Substitutions in a nanobody against a TusA family sulfurtransferase

The target is a bacterial sulfurtransferase of the TusA family: MADYFLDITDKMCPMTFVKTKLLLERMAHGETAEVRLRAGEPLENVPRSLREMGQEIIGTQQENEGIWRLIVRKITI

The starting nanobody, numbered sequentially along its chain: EVQLVESGGGLVQPGGSLRLSCAASGFTVSNYLMYWVRQAPGKGLEWVSEISAGRGTKKYADSVEGRFTISRDNAKNTLYLQMNSLRPEDTAVYYCAKLNPIDSDGLYRLDSRGQGTLVTVSS

Structure prediction before any mutation:
Amino acid sequence: MADYFLDITDKMCPMTFVKTKLLLERMAHGETAEVRLRAGEPLENVPRSLREMGQEIIGTQQENEGIWRLIVRKITI
Amino acid sequence: EVQLVESGGGLVQPGGSLRLSCAASGFTVSNYLMYWVRQAPGKGLEWVSEISAGRGTKKYADSVEGRFTISRDNAKNTLYLQMNSLRPEDTAVYYCAKLNPIDSDGLYRLDSRGQGTLVTVSS
């Protein structure tokens, strides 16, 4: 069970990135977050941005045809 | 003090039904986002269902859609999961959880989780 939950399914770029970055700023090293997002552009770009920032994606679950849930672990560099 | 107590688990045959309860104290269930999650033996946690604060918008994982129903009874301050057409793969410990909003725009923090109730679906 993740320590945080963020729903960005009603957001588009750049707000998806802004909200994800704000989430990470609140998290301590090793804490986890569940991020709910739309398939398509967000599902391609948010995981890529998280990996570029050095964060770990430790799980995924498809909720339905257009919605995904990611589990992200905060890594402090 | 916030507390969540799950109950209603047990042994049931495939195709059977169970209703899980999550009795809450220390807060009003309808004011918070509430989750059901489950953990099968040797597996990670899987999100099953949720009900939003206020309006009570309900969402379900594809694996349970059409078979499970989340609900709440505000008079009893209790969250429920009605599970119908149970399958062996539904065997798990089921937990309810309360999430607190951190902002007004989709960010929440896990506040509390119960100890879980075991559901075993086996012939």

All structures here, and all verdicts on whether binding improves, weakens or holds, are computed rather than measured.

1. The first mutant is L99M/L107I/R109G, all in the nanobody's CDR3. L99 rests against target F5 and L107 against target L6, while R109 lies along target Y4, hydrogen-bonds to it and forms a salt bridge with target E31. The mutant ranks far lower than the starting design, which stays as the current lead. It cannot be docked reliably; losing the arginine side chain is a plausible cause, but no substitution is isolated.

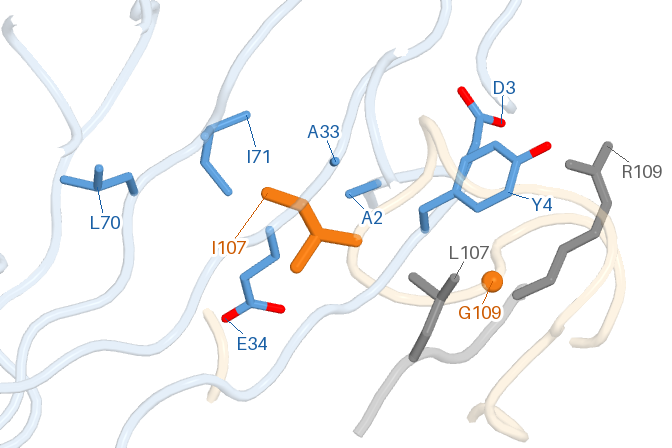
L107I and R109G overlaid on the earlier pose near target D3, Y4 and E34, with old side chains gray, new ones orange and target residues blue. In every panel, a dashed line is a polar contact in that particular model; the text follows the consensus of the predictions, so the two can differ.

2. A97L enlarges a small binder side chain that touches target M1. The predicted effect is negative. L97 makes no lasting target contact, and binder V37, L33 and K59 lose their packing with target M1, F5 and R36, respectively. Leucine probably crowds the space that receives the methionine.

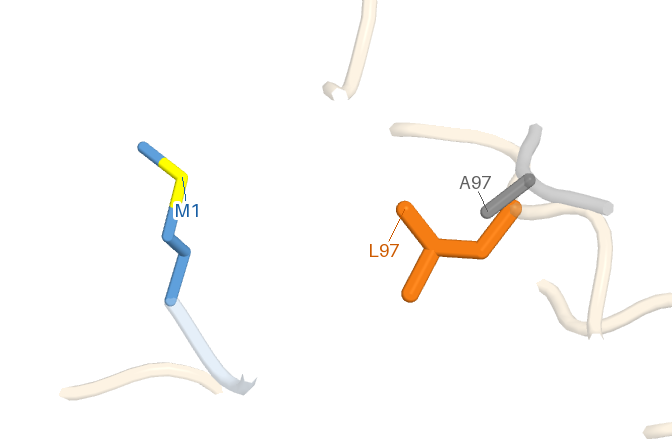
A97L beside target M1.

3. G106N/Y108V/R109I alters the CDR3 stretch that pairs with a target strand. G106 and Y108 make main-chain hydrogen bonds to target D7 and F5, Y108 also leans on F5, and R109 engages target Y4 and E31. A large predicted loss follows. With no dependable model of the complex, the blame cannot be divided.

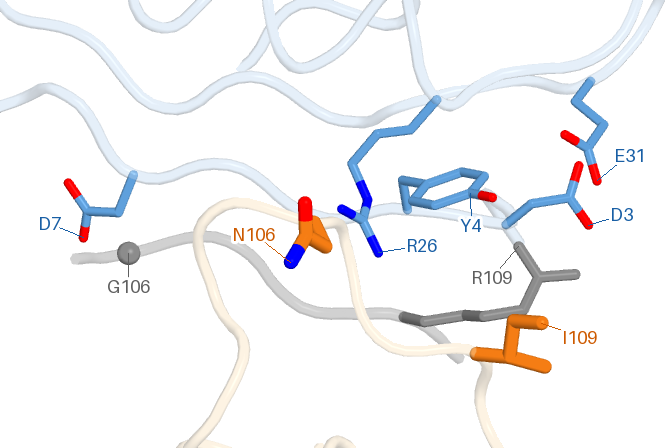
G106N and R109I overlaid on the earlier pose, with target Y4, D7 and E31.

4. L107I, now alone, reshapes the binder residue lying against target L6. Predicted binding is weaker. I107 touches target L23 instead, and the salt bridges from binder D103 to target K19 and from binder D105 to target K11 disappear, although binder K59 gains one with target D7. Branching closer to the backbone may shift the loop and disturb its charge pairs.

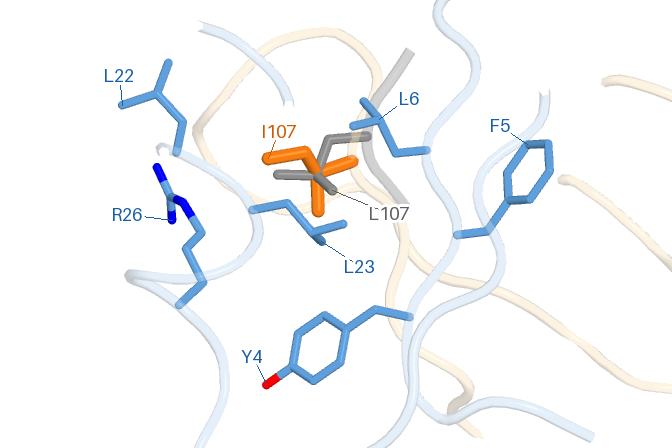
L107I among target L6, L22, L23 and R26.

5. In I102V/G106T/L110H, the original binder residues contact target Y4 and R26 (I102), the D7 backbone (G106), and M1 and D3 (L110, with a main-chain hydrogen bond to D3). The combination is predicted to destabilize the complex greatly. Its contacts are uncertain, though a polar histidine might be a poor partner for the target's methionine.

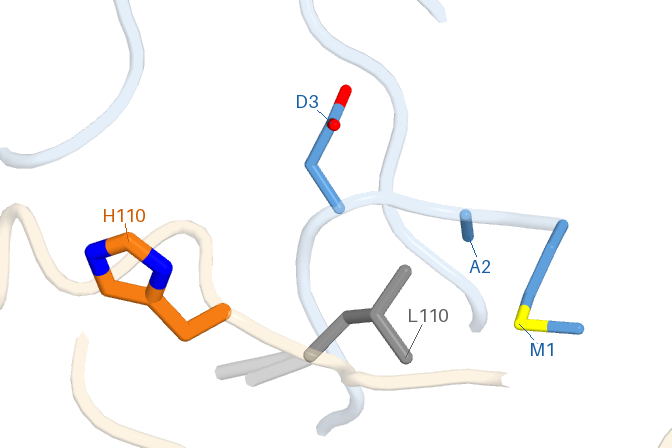
L110H overlaid on the earlier pose beside target M1, A2 and D3.

6. K59Y/D103T/G106L replaces a CDR2 lysine next to the similarly charged target R36, an aspartate paired with target K19, and the glycine bonded to target D7. This mutant ranks much lower. No reliable arrangement emerges, so any benefit from easing the repulsion cannot be separated from the effects of the CDR3 substitutions.

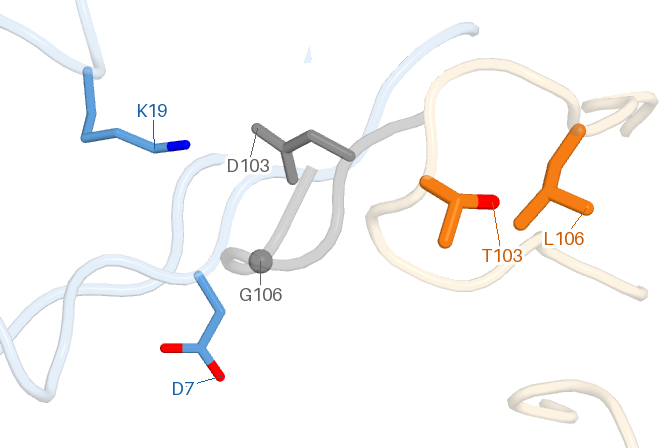
G106L and D103T overlaid on the earlier pose near target D7 and K19.

7. D105E/Y108W/R109Y lengthens the binder aspartate that pairs with target K11 and K19, enlarges the ring against target F5, and replaces the arginine at target Y4 and E31. The predicted effect is strongly negative. The binding geometry is unresolved; added bulk and the lost positive charge are both possible causes.

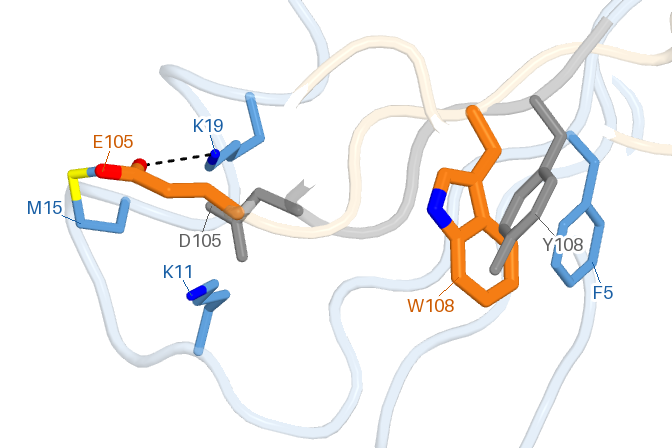
D105E and Y108W with target F5, K11, M15 and K19.

8. L33V/Y35N/L107Y reaches into CDR1, where L33 and Y35 both touch target F5 and Y35 hydrogen-bonds to target E34 and R69. In CDR3, L107 meets target L6. Predicted binding is far weaker, and the starting design remains the current lead. The new contacts cannot be assigned. Smaller CDR1 side chains may leave F5 poorly covered, but the combination says little about any one substitution.

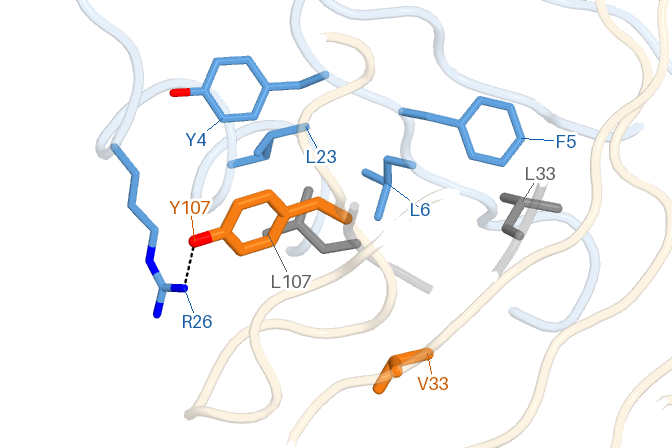
L107Y and L33V near target F5, L6, L23 and R26.

9. L110V shortens the binder residue that sits against target M1 and D3 and shares a main-chain hydrogen bond with D3. The result is a predicted gain, and this mutant becomes the current lead. V110 keeps those interactions and also touches target A2 and Y4, while binder K59 loses its packing with target R36. Valine favors extended backbones, and its compact shape may fit more closely along the target's N-terminus.

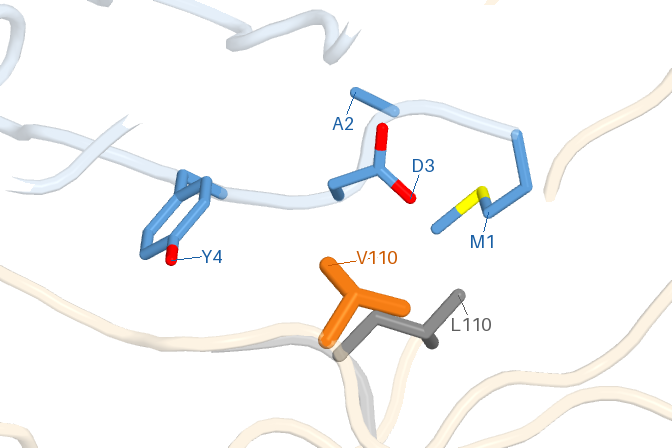
L110V alongside target M1, A2, D3 and Y4.

10. R109M removes a binder charge that, in the current lead's model, lies against target Y4 and near the positive target R26. The mutant ranks lower. M109 still touches Y4, and removing the apparent repulsion brings no net benefit. Arginine's ability to bond with target Y4 and E31, seen in the starting model, may matter more.

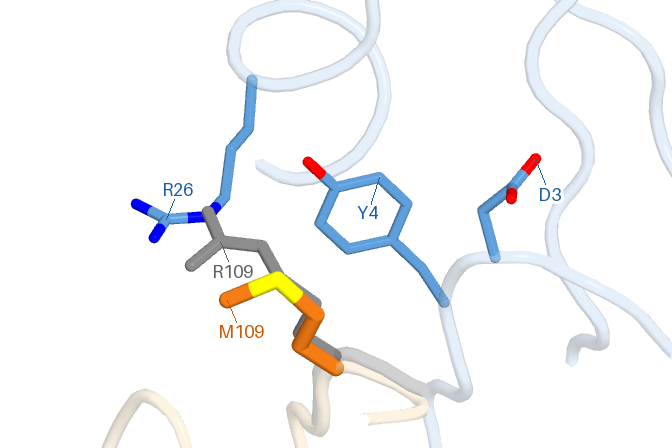
R109M near target D3, Y4 and R26.

11. N31E/K58I/V110A changes two binder residues with no persistent target contact and trims the valine spanning target M1 to Y4. It is predicted to destabilize the complex. E31 and I58 stay unengaged, while A110 keeps only its packing and main-chain bond with target D3. Lost packing at position 110 is the likeliest explanation, though this mutant does not isolate it.

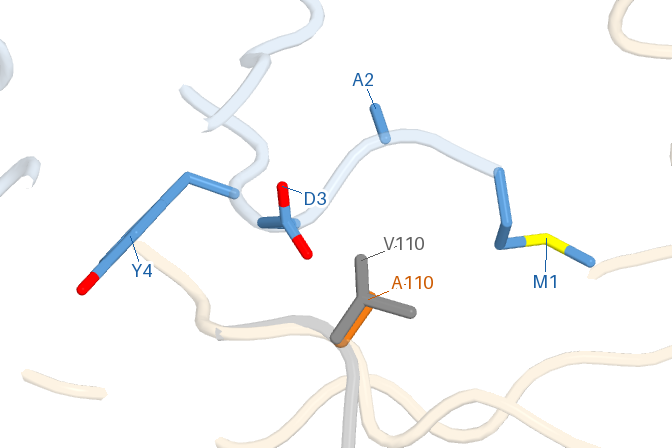
V110A with target M1, A2, D3 and Y4.

12. Y108L exchanges an aromatic side chain for an aliphatic one where the binder meets target F5 through both packing and a main-chain hydrogen bond. The predicted loss is large. The nanobody no longer settles into a trustworthy position. Since leucine has the same backbone groups, the tyrosine side chain appears important, perhaps for covering F5 or holding the loop in shape.

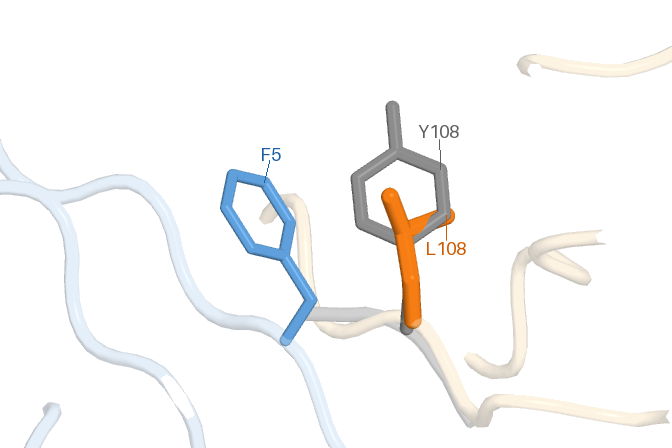
Y108L beside target F5.

13. L33Y/L107V/V110L enlarges a binder residue that only grazes target F5, shortens the one against target L6 and L23, and restores leucine along target M1 to Y4. It ranks far below the current lead. The resulting interface is uncertain. Undoing L110V probably contributes, but the shares of the other substitutions are unknown.

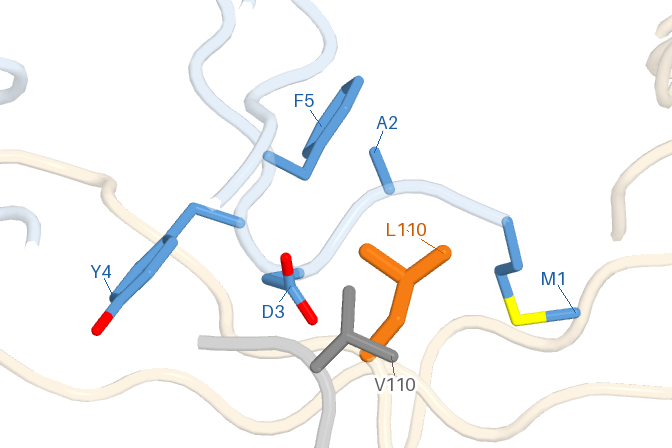
V110L along target residues M1 to F5.

14. V110A by itself cuts back the binder's contact with target M1, A2, D3 and Y4 to a methyl group. The predicted effect is negative. A110 retains M1 and D3, including the main-chain bond, but loses A2 and Y4. With both leucine and alanine ranking below valine, the site seems to prefer an intermediate, branched side chain.

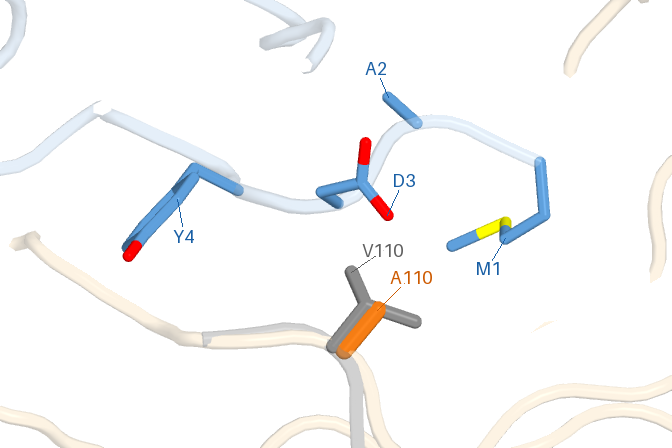
V110A next to target M1, A2, D3 and Y4.

15. L33F places a ring where the binder's leucine makes only marginal contact with target F5. Predicted binding is essentially unchanged, and the substitution is not kept. F33 finds no stable partner, and binder V110 loses contact with target A2. Position 33 seems peripheral enough to tolerate the ring without profiting from it.

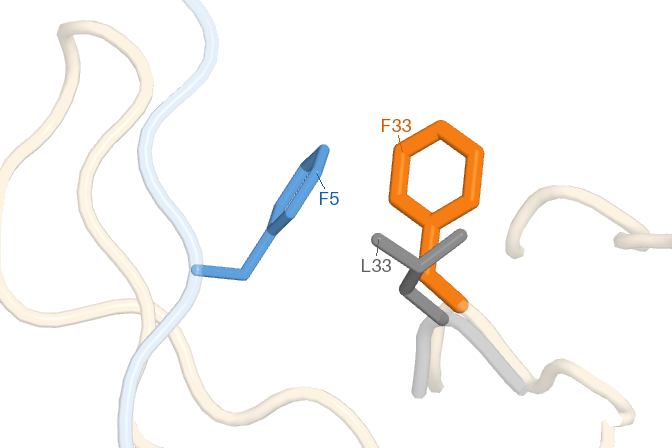
L33F near target F5.

16. I102F introduces a ring in CDR3, where isoleucine nestles against target Y4 and R26. This mutant ranks far lower. There is no reliable structure to explain why, but phenylalanine may be too long and rigid for the space, despite being similarly hydrophobic.

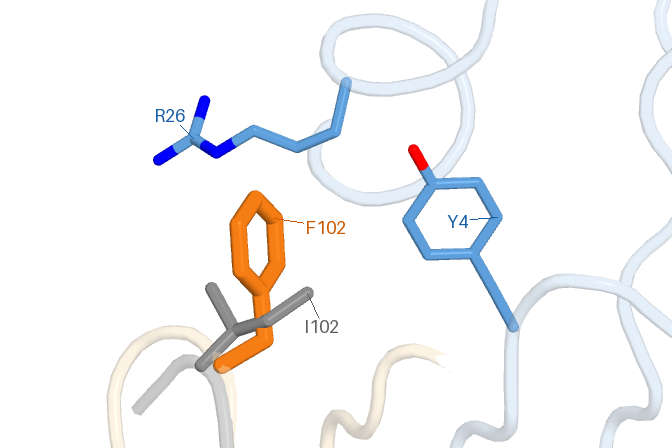
I102F with target Y4 and R26.

17. L99I/D105T/R109Y changes the binder's leucine at target F5, the aspartate bridging target K11 and K19, and the arginine against target Y4. Predicted binding is much weaker, so the L110V design remains the current lead. The mutant's placement is unclear. Threonine cannot form the aspartate's salt bridges, which may account for part of the loss.

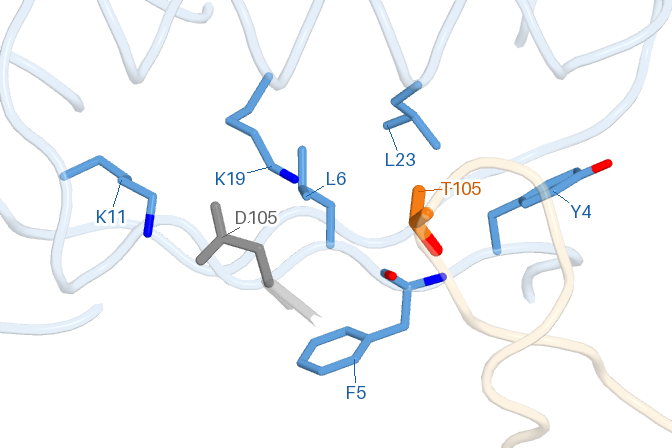
D105T overlaid on the earlier pose near target K11, K19 and L23.

18. Y35K/G106S/L107Y acts on both CDR1 and CDR3. Y35 touches target F5 and hydrogen-bonds to target R69, G106 bonds to the target D7 backbone, and L107 contacts target L6 and L23. The mutant ranks higher and becomes the current lead, retaining V110. K35 still touches F5 and forms a salt bridge with target E34, despite the nearby positive R69. S106 trades the D7 bond for a hydrogen bond to target K19. Y107 keeps L6 and L23, extends to target K19 and R26, and hydrogen-bonds to the K19 backbone. Binder D103 switches its salt bridge from K19 to R26, and binder D105 loses its backbone hydrogen bond to K19. Broader coverage of the target helix and the new charge pair probably help, but credit belongs to the set. L107Y also appeared in mutant 8, so a substitution from a losing combination can be worth revisiting.

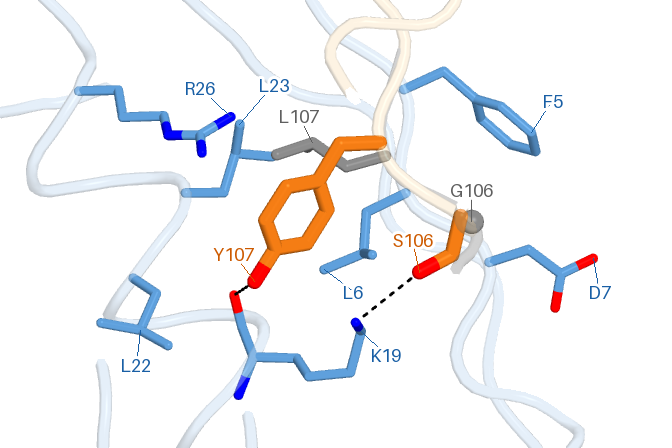
L107Y and G106S among target L6, D7, K19, L23 and R26.

19. K35I puts a hydrophobic residue in place of the binder lysine that touches target F5, pairs with target E34 and sits near target R69. It is predicted to destabilize the complex severely and is not carried forward. No dependable contacts can be read. Both tyrosine and lysine offer reach and a polar tip, so the site may need more than a short, purely nonpolar side chain.

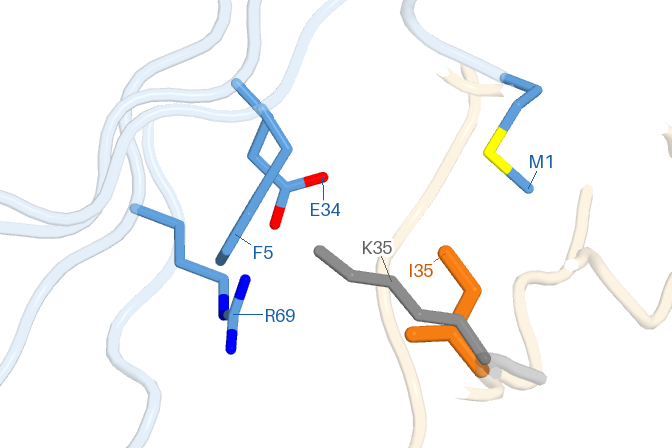
K35I with target M1, F5, E34 and R69.

The best design overall is mutant 18, which carries Y35K/G106S/L107Y/L110V and ranks higher than the start: EVQLVESGGGLVQPGGSLRLSCAASGFTVSNYLMKWVRQAPGKGLEWVSEISAGRGTKKYADSVEGRFTISRDNAKNTLYLQMNSLRPEDTAVYYCAKLNPIDSDSYYRVDSRGQGTLVTVSS

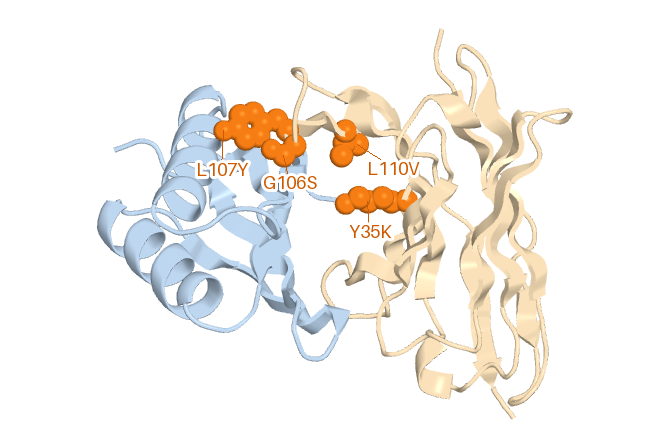
The whole final complex, with the target pale blue, the nanobody pale orange and the side chains of Y35K/G106S/L107Y/L110V as orange spheres.

The predictions favor a binder whose CDR3 runs along the target's N-terminal stretch, with main-chain bonds from binder Y108 to target F5 and from binder V110 to target D3. Single substitutions support tyrosine over leucine at 108, arginine over methionine at 109, and valine over leucine or alanine at 110. They also support a small residue at 97, beside target M1, and isoleucine at 102, beside target Y4.

Around this core, the models favor a long side chain with a polar end at binder position 35, able to touch target F5 and reach target E34 or R69. Lysine there scores best together with S106 and Y107, which engage the target helix alongside the acidic binder residues D103 and D105, paired with target R26 and K19. Binder W47, E50 and D62 hold the target patch around E63 and R69, though their preferences are untested.

The predictions argue against added bulk at binder positions 97 and 102, isoleucine at 35 or 107, and removing the ring at 108 or the charge at 109. Changing several contact residues at once usually brings a large predicted loss and leaves its cause uncertain.